User: The target is a MerR family transcriptional regulator from Pseudomonadota.

Target sequence: MPHAFHLPAQMAELLGDDSLTLEELARACRRAPEWVSEHVEAGVIAPRPAEGSGLVTWRFASTTLVRARRVAELEDCFGADPHLAALTVDLMEEVGELRRQLRQLRPTGPSP

Starting minibinder: MSEARRAYLRAVARRDPERAEEARRALGGEVLSDIDVRLARHYLDVMENGSPGARELFRAVAGVRLGFSSPEELREAVLA

Backbone model:
Amino acid sequence: MPHAFHLPAQMAELLGDDSLTLEELARACRRAPEWVSEHVEAGVIAPRPAEGSGLVTWRFASTTLVRARRVAELEDCFGADPHLAALTVDLMEEVGELRRQLRQLRPTGPSP
Amino acid sequence: MSEARRAYLRAVARRDPERAEEARRALGGEVLSDIDVRLARHYLDVMENGSPGARELFRAVAGVRLGFSSPEELREAVLA
Repeated sequence: MPHAFHLPAQMAELLGDDSLTLEELARACRRAPEWVSEHVEAGVIAPRPAEGSGLVTWRFASTTLVRARRVAELEDCFGADPHLAALTVDLMEEVGELRRQLRQLRPTGPSP
Repeated sequence: MSEARRAYLRAVARRDPERAEEARRALGGEVLSDIDVRLARHYLDVMENGSPGARELFRAVAGVRLGFSSPEELREAVLA
């Protein structure tokens, strides 16, 4: 317990090794727990794979927190439904990945 | 965008599985991204039932992803 305080929330988010409950994720998104469960059932947010008996207690990676907050923000800013918000986040992630790959293939030259 | 790809996305957007199957065969093994298929599937719902902000976001996302240079080209690829 005393050493857990040495890993700030930002570090856990970057490392992606933290495990959040449904209620912790909801609080971090400033949403009701029902919002989280609805988004899991819709396939917008994915819990970590369950082990053992299968269901019950969803756990979420810190990378899922980043995704969930982006989804919530898009719903707030644009009035987007959850599916459109998820598509938007998926595209943002793909564009970022492609930009990273292109920078490695063509490291010189002006790019916007 | 290839004609077969446009035909497939249009059929998905109109929820026409027979035309989607025909267009899929014409793709000749070309792989469509899950994002493209989901965008096409969601198009009518957003344009008919979405808020003004949601429609605006969808047009921006679809334009970026599908490579259309104009709103008319996008509508043609999905609806016409």

All structures and outcomes here are computed predictions, with no binding measurements behind them. Does binding survive the binder change A54→V intact?

Reply: No, it is predicted to weaken. A54, in binder helix 4, makes a backbone-to-backbone hydrogen bond with target F78, and with valine the binder has no reliable placement. A branched side chain may hinder the close approach that bond needs. The starting design remains the incumbent, the best so far.

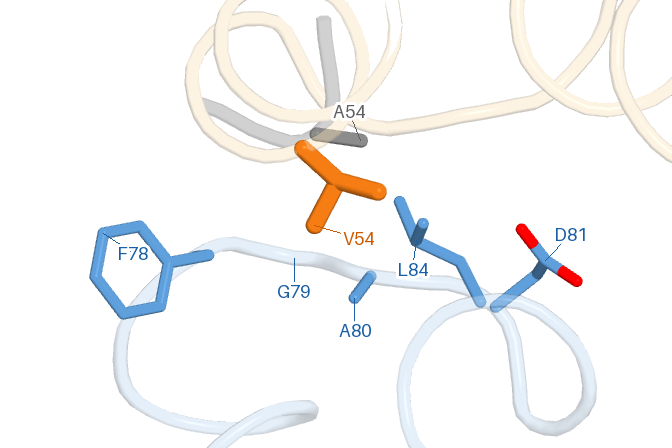
A54→V is overlaid on the earlier pose near target F78, G79 and L84, with the old side chain gray, the new one orange and target residues blue. Throughout, dashed lines are the polar contacts of just the one model drawn; the text follows the consensus of the predictions, so the two can differ.

User: Would swapping the incumbent for a design with I35→V, V46→L and S51→T improve our hit?

Reply: No, the prediction is a large setback. In binder helix 3, I35 rests against target D90 and E94, and V46 against target L84. The binder's loop residue S51 hydrogen-bonds to the backbone of target F78 and G79. Each change looks conservative, yet together they leave the binding mode uncertain, and none can be singled out.

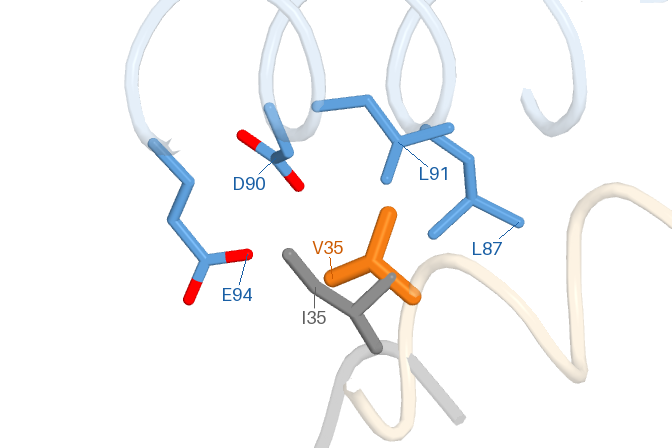
I35→V is shown with target L87, D90, L91 and E94.

User: If H42→I were made, would you call the result a stronger or weaker binder?

Reply: Neither; predicted binding is comparable. H42, in binder helix 3, hydrogen-bonds to target D81 and lies against H83 and L84. Isoleucine loses that bond and meets target L84 and L87 in a shifted pose, while binder I35 gains contact with target L91. Nonpolar contact plausibly offsets the polar loss. The incumbent keeps histidine.

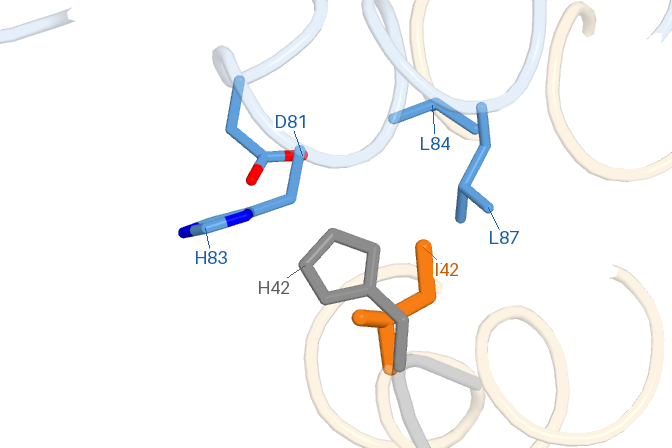
H42→I is shown with target D81, H83, L84 and L87.

User: Is L39→F a gain or a loss for binding, in your view?

Reply: Seemingly a loss, as modelled. L39, in binder helix 3, sits against target L87, whereas the phenylalanine design cannot be placed with confidence. Both side chains are hydrophobic, so the ring's size or shape is the likelier problem. L39 stays.

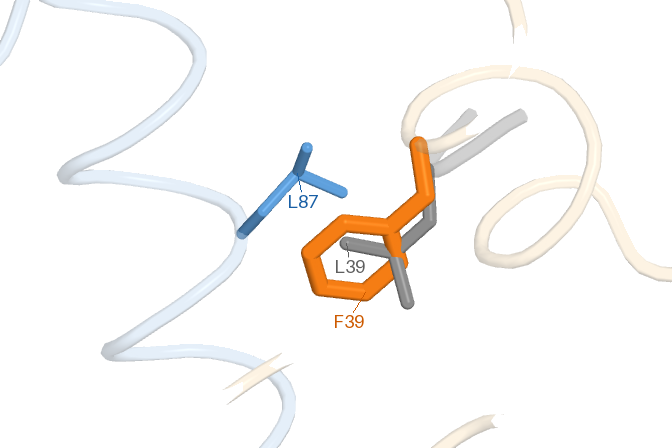
L39→F is shown beside target L87.

User: Does combining I35→Y, L57→W and V61→F do anything to binding at all?

Reply: Yes, it greatly weakens predicted binding. In the incumbent, I35 meets target D90 and E94, while in helix 4, L57 contacts target F78 and L84 and V61 contacts target T88. With aromatics at all three positions, no dependable complex emerges. Crowding is a reasonable guess, though its source is unresolved.

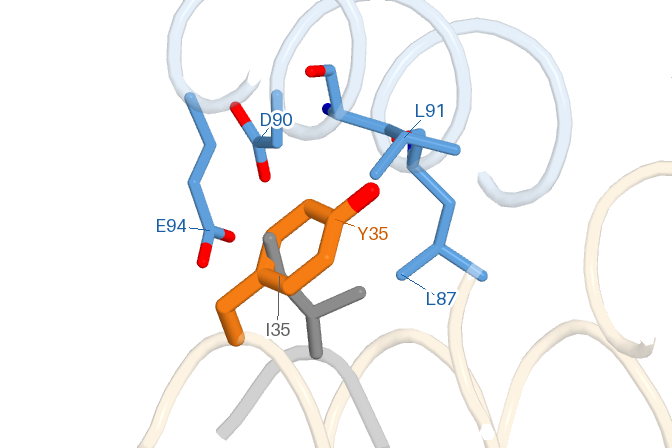
I35→Y is overlaid on the earlier pose near target L87, D90, L91 and E94.

User: Does binding survive A54→M, L57→Q and F58→W intact?

Reply: No, it is expected to weaken sharply. These binder helix 4 positions cover target F78 and L84, and the new design finds no clear seat. Glutamine makes a hydrophobic contact polar, while methionine and tryptophan add bulk nearby. Any of these could contribute, and none is kept.

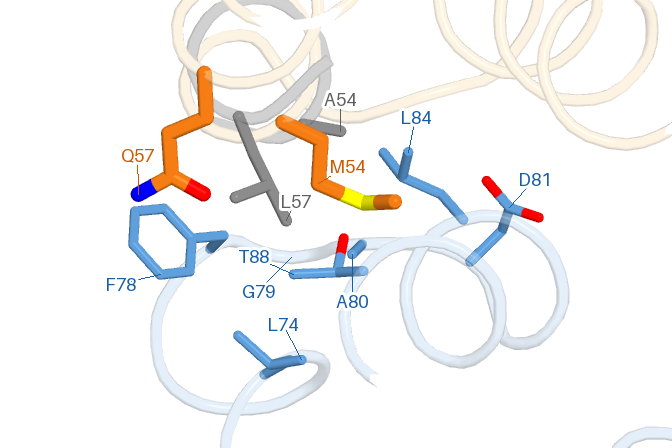
L57→Q and A54→M are overlaid on the earlier pose near target F78, G79 and L84.

User: Would replacing the incumbent with an L57→I, V61→L and R65→Y design improve our hit?

Reply: No, it is a major predicted setback. R65, in binder helix 4, lies along target L91 and forms a salt bridge with target E94, which tyrosine cannot reproduce. The other changes reshape side chains facing target F78, L84 and T88. The resulting complex is too uncertain to show which change matters.

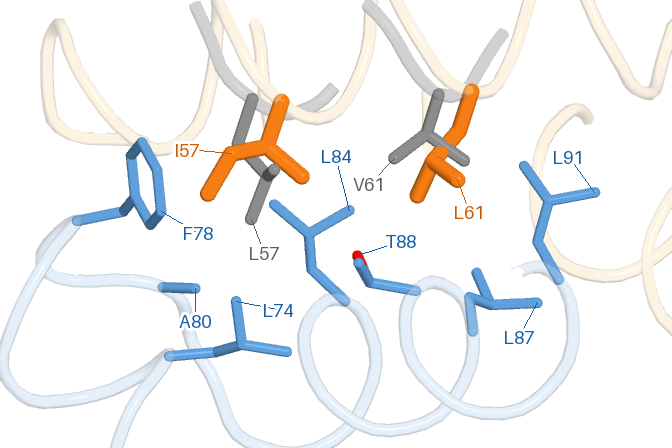
L57→I and V61→L are overlaid on the earlier pose near target F78, L84, T88 and L91.

User: With I35→R alone, would you call the binder stronger or weaker?

Reply: Much weaker, by prediction. Binder I35 touches target D90 and E94, so a positive charge looks attractive, yet arginine yields no trustworthy pose. The inference is that this position depends on isoleucine's compact, nonpolar shape. Acidic residues also have carbon atoms to lean against, and they need not call for a basic partner.

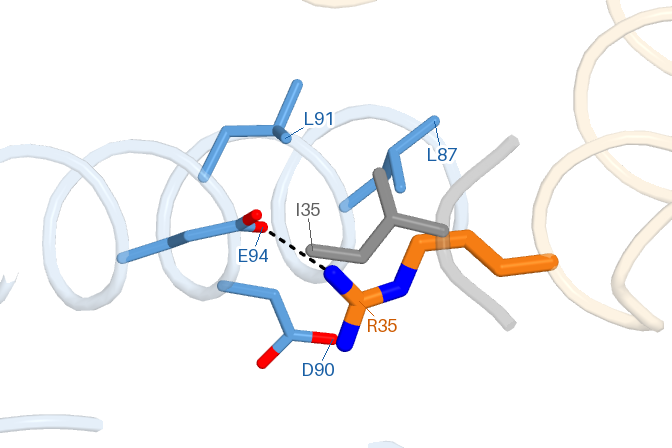
I35→R is shown with target L87, D90, L91 and E94.

User: Is the design with L27→M and F58→I a gain or a loss?

Reply: A predicted gain, and it becomes the incumbent. Position 27, in binder helix 2, has no consistent target contact before or after. Position 58, in helix 4, meets target L84 with either side chain. The smaller isoleucine may fit more comfortably, but the contacts do not explain the gain or separate the two changes.

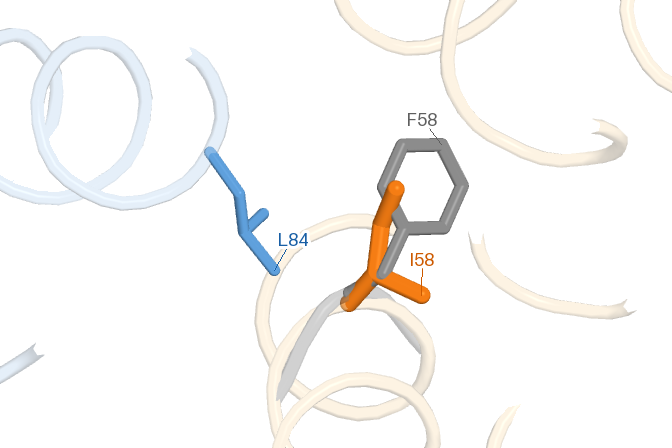
F58→I is shown beside target L84.

User: Does V61→L on its own do anything to binding?

Reply: Yes, it strengthens predicted binding and is carried forward. In the incumbent, V61 of helix 4 only grazes target T88 and L91, whereas leucine settles against T88. Its extra carbon probably closes a small gap. The same change appears in the unfavorable design with L57→I and R65→Y, so a poor combination need not rule out each of its members.

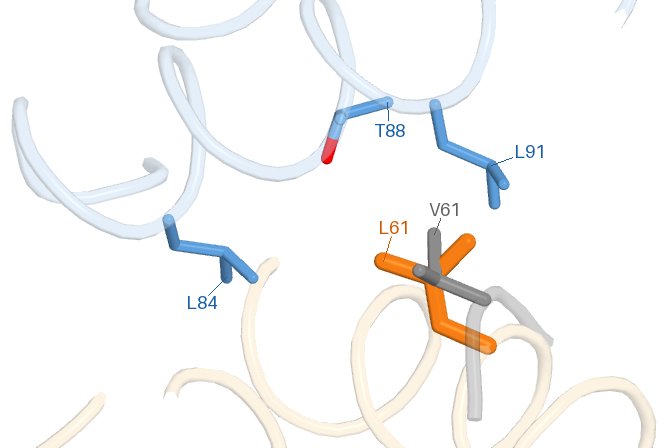
V61→L is shown with target L84, T88 and L91.

User: Does binding come through I35→K and G53→V intact?

Reply: No, it weakens severely in the prediction, leaving no well-defined complex. Binder I35 contacts target D90 and E94, and G53, in binder helix 4, just brushes target F78. Lysine may be unsuitable for the same reason as arginine, but valine also adds bulk where there is no side chain, so either could be responsible.

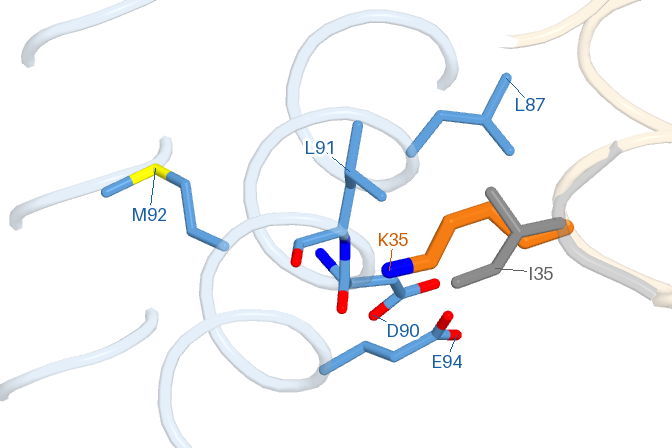
I35→K is overlaid on the earlier pose near target D90, L91 and E94.

User: Would trading the incumbent for the S33→R and H42→A design improve our hit?

Reply: No, it is a large computed setback. The binder's loop residue S33 has no lasting target contact, and arginine there gains a salt bridge to target E94. However, alanine gives up binder H42's hydrogen bond to target D81 and its contact with D81 and L84, only skimming L87 as the pose shifts. Since isoleucine is tolerated at 42, lost bulk may matter more than the lost bond, although R33 could also contribute.

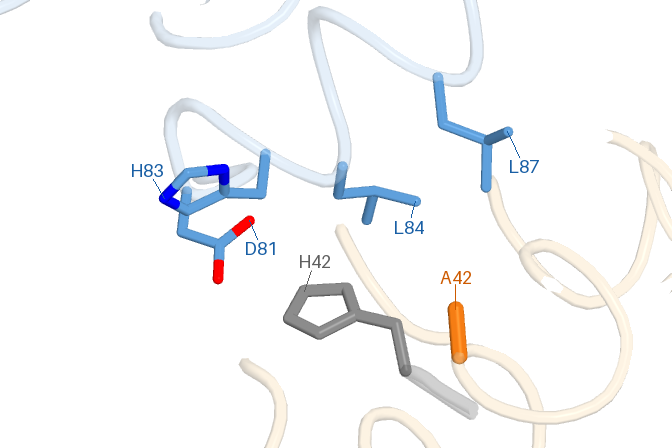
H42→A is shown with target D81, H83, L84 and L87.

User: If H42→W, S51→I and I58→M were made, would the binder be stronger or weaker?

Reply: Far weaker, as predicted, with no credible placement. Binder H42 and I58 both contact target L84, where a large ring and a flexible methionine may fit poorly. Isoleucine at binder position 51 also lacks the hydroxyl that serine can offer the backbone of target F78 and G79. These effects cannot be separated.

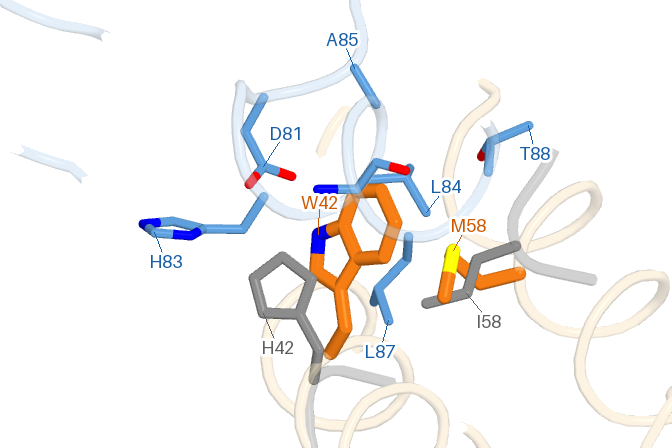
H42→W and I58→M are overlaid on the earlier pose near target D81, H83, L84 and L87.

User: Do you see R38→G with L39→F as a gain or a loss?

Reply: A heavy loss in the prediction, with the pose unresolved. R38, in binder helix 3, lies against target L87 and forms a salt bridge with D90, while binder L39 touches L87 only lightly in this incumbent. Glycine removes those R38 contacts and may loosen the helix. L39→F is already unfavorable alone in the starting design, so glycine cannot be assigned all the blame.

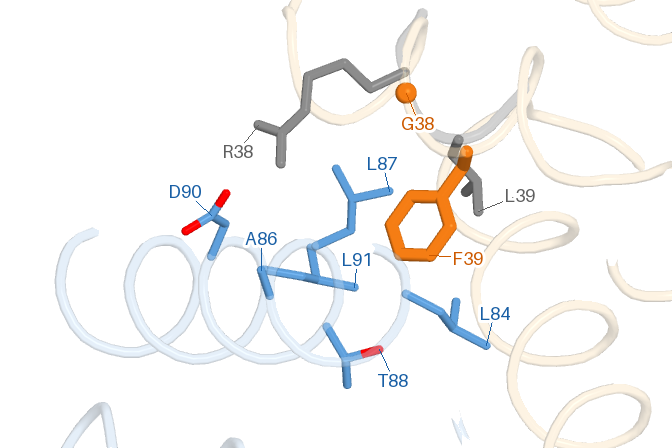
L39→F and R38→G are shown with target L84, L87, D90 and L91.

User: Do the binder changes L44→A, R59→E and V78→L do anything to binding at all?

Reply: Yes, they strengthen modelled binding, and this design becomes the incumbent. The positions lie in binder helices 3, 4 and 5 respectively, and none holds a steady target contact before or after. Elsewhere, binder L39 regains firm contact with target L87. An indirect adjustment of the helices is possible, but the contacts do not reveal which change helps.

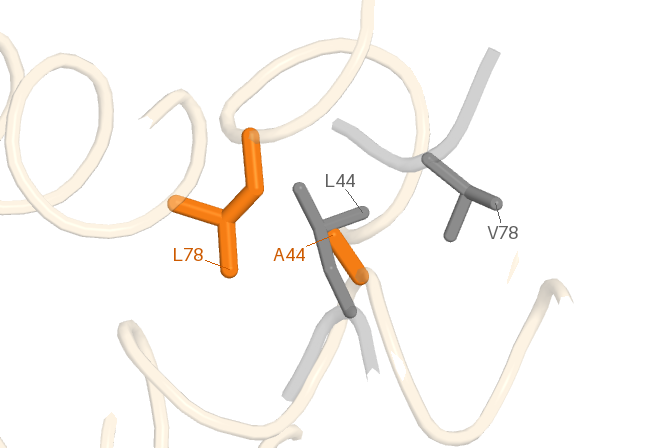
V78→L and L44→A are shown with the old binder laid onto the new pose and no target residue near enough to draw.

User: Does binding survive I35→V and L61→R intact?

Reply: No, it is predicted to weaken greatly, and the binder's placement becomes unreliable. In the incumbent, I35 contacts target D90, L91 and E94, and L61 contacts target T88. Valine shortens the first side chain, while arginine puts a charge where leucine fits well. Either or both could hurt, and neither is kept.

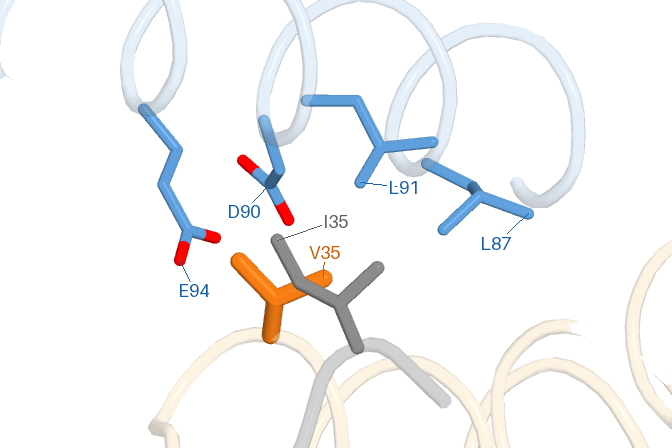
I35→V is shown with target L87, D90, L91 and E94.

User: Which design is best overall, and what does this target want from a binder?

Reply: The best carries L27→M, L44→A, F58→I, R59→E, V61→L and V78→L. It is predicted to bind far better than the start, with a confidently modelled interface.

Final sequence: MSEARRAYLRAVARRDPERAEEARRAMGGEVLSDIDVRLARHYADVMENGSPGARELIEALAGVRLGFSSPEELREALLA

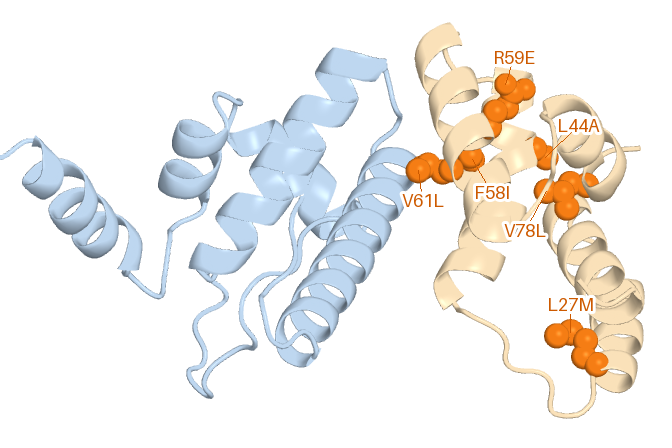
The whole final complex is shown with the target pale blue, the binder pale orange and side chains that differ from the start as orange spheres.

The predictions favor medium-sized aliphatic side chains on binder helices 3 and 4, covering target F78, L84, L87, T88 and L91. Binder V46, L57 and I58 gather around target L84, binder L39 meets target L87, and binder I35 rests against target D90, L91 and E94. Leucine at binder position 61, reaching target T88, is the only improvement isolated as a single change. Changes away from the interface can help too, for reasons the contacts leave open.

The favored designs also retain their polar contacts. Binder R38 and R65 pair with target D90 and E94 respectively, while the small binder residues S51 and A54 hydrogen-bond to the target backbone around F78 and G79. Support for R38, S51 and R65 comes only from their contacts and from combined changes. Binder position 42 accepts histidine, which bonds to target D81, or isoleucine, which offers nonpolar contact instead.

The predictions disfavor arginine at binder position 35 despite the nearby acids, phenylalanine at 39 and valine at 54. They also disfavor combinations that load the interface with aromatics, put polar or charged groups at its hydrophobic positions, or strip the side chains from 38 or 42.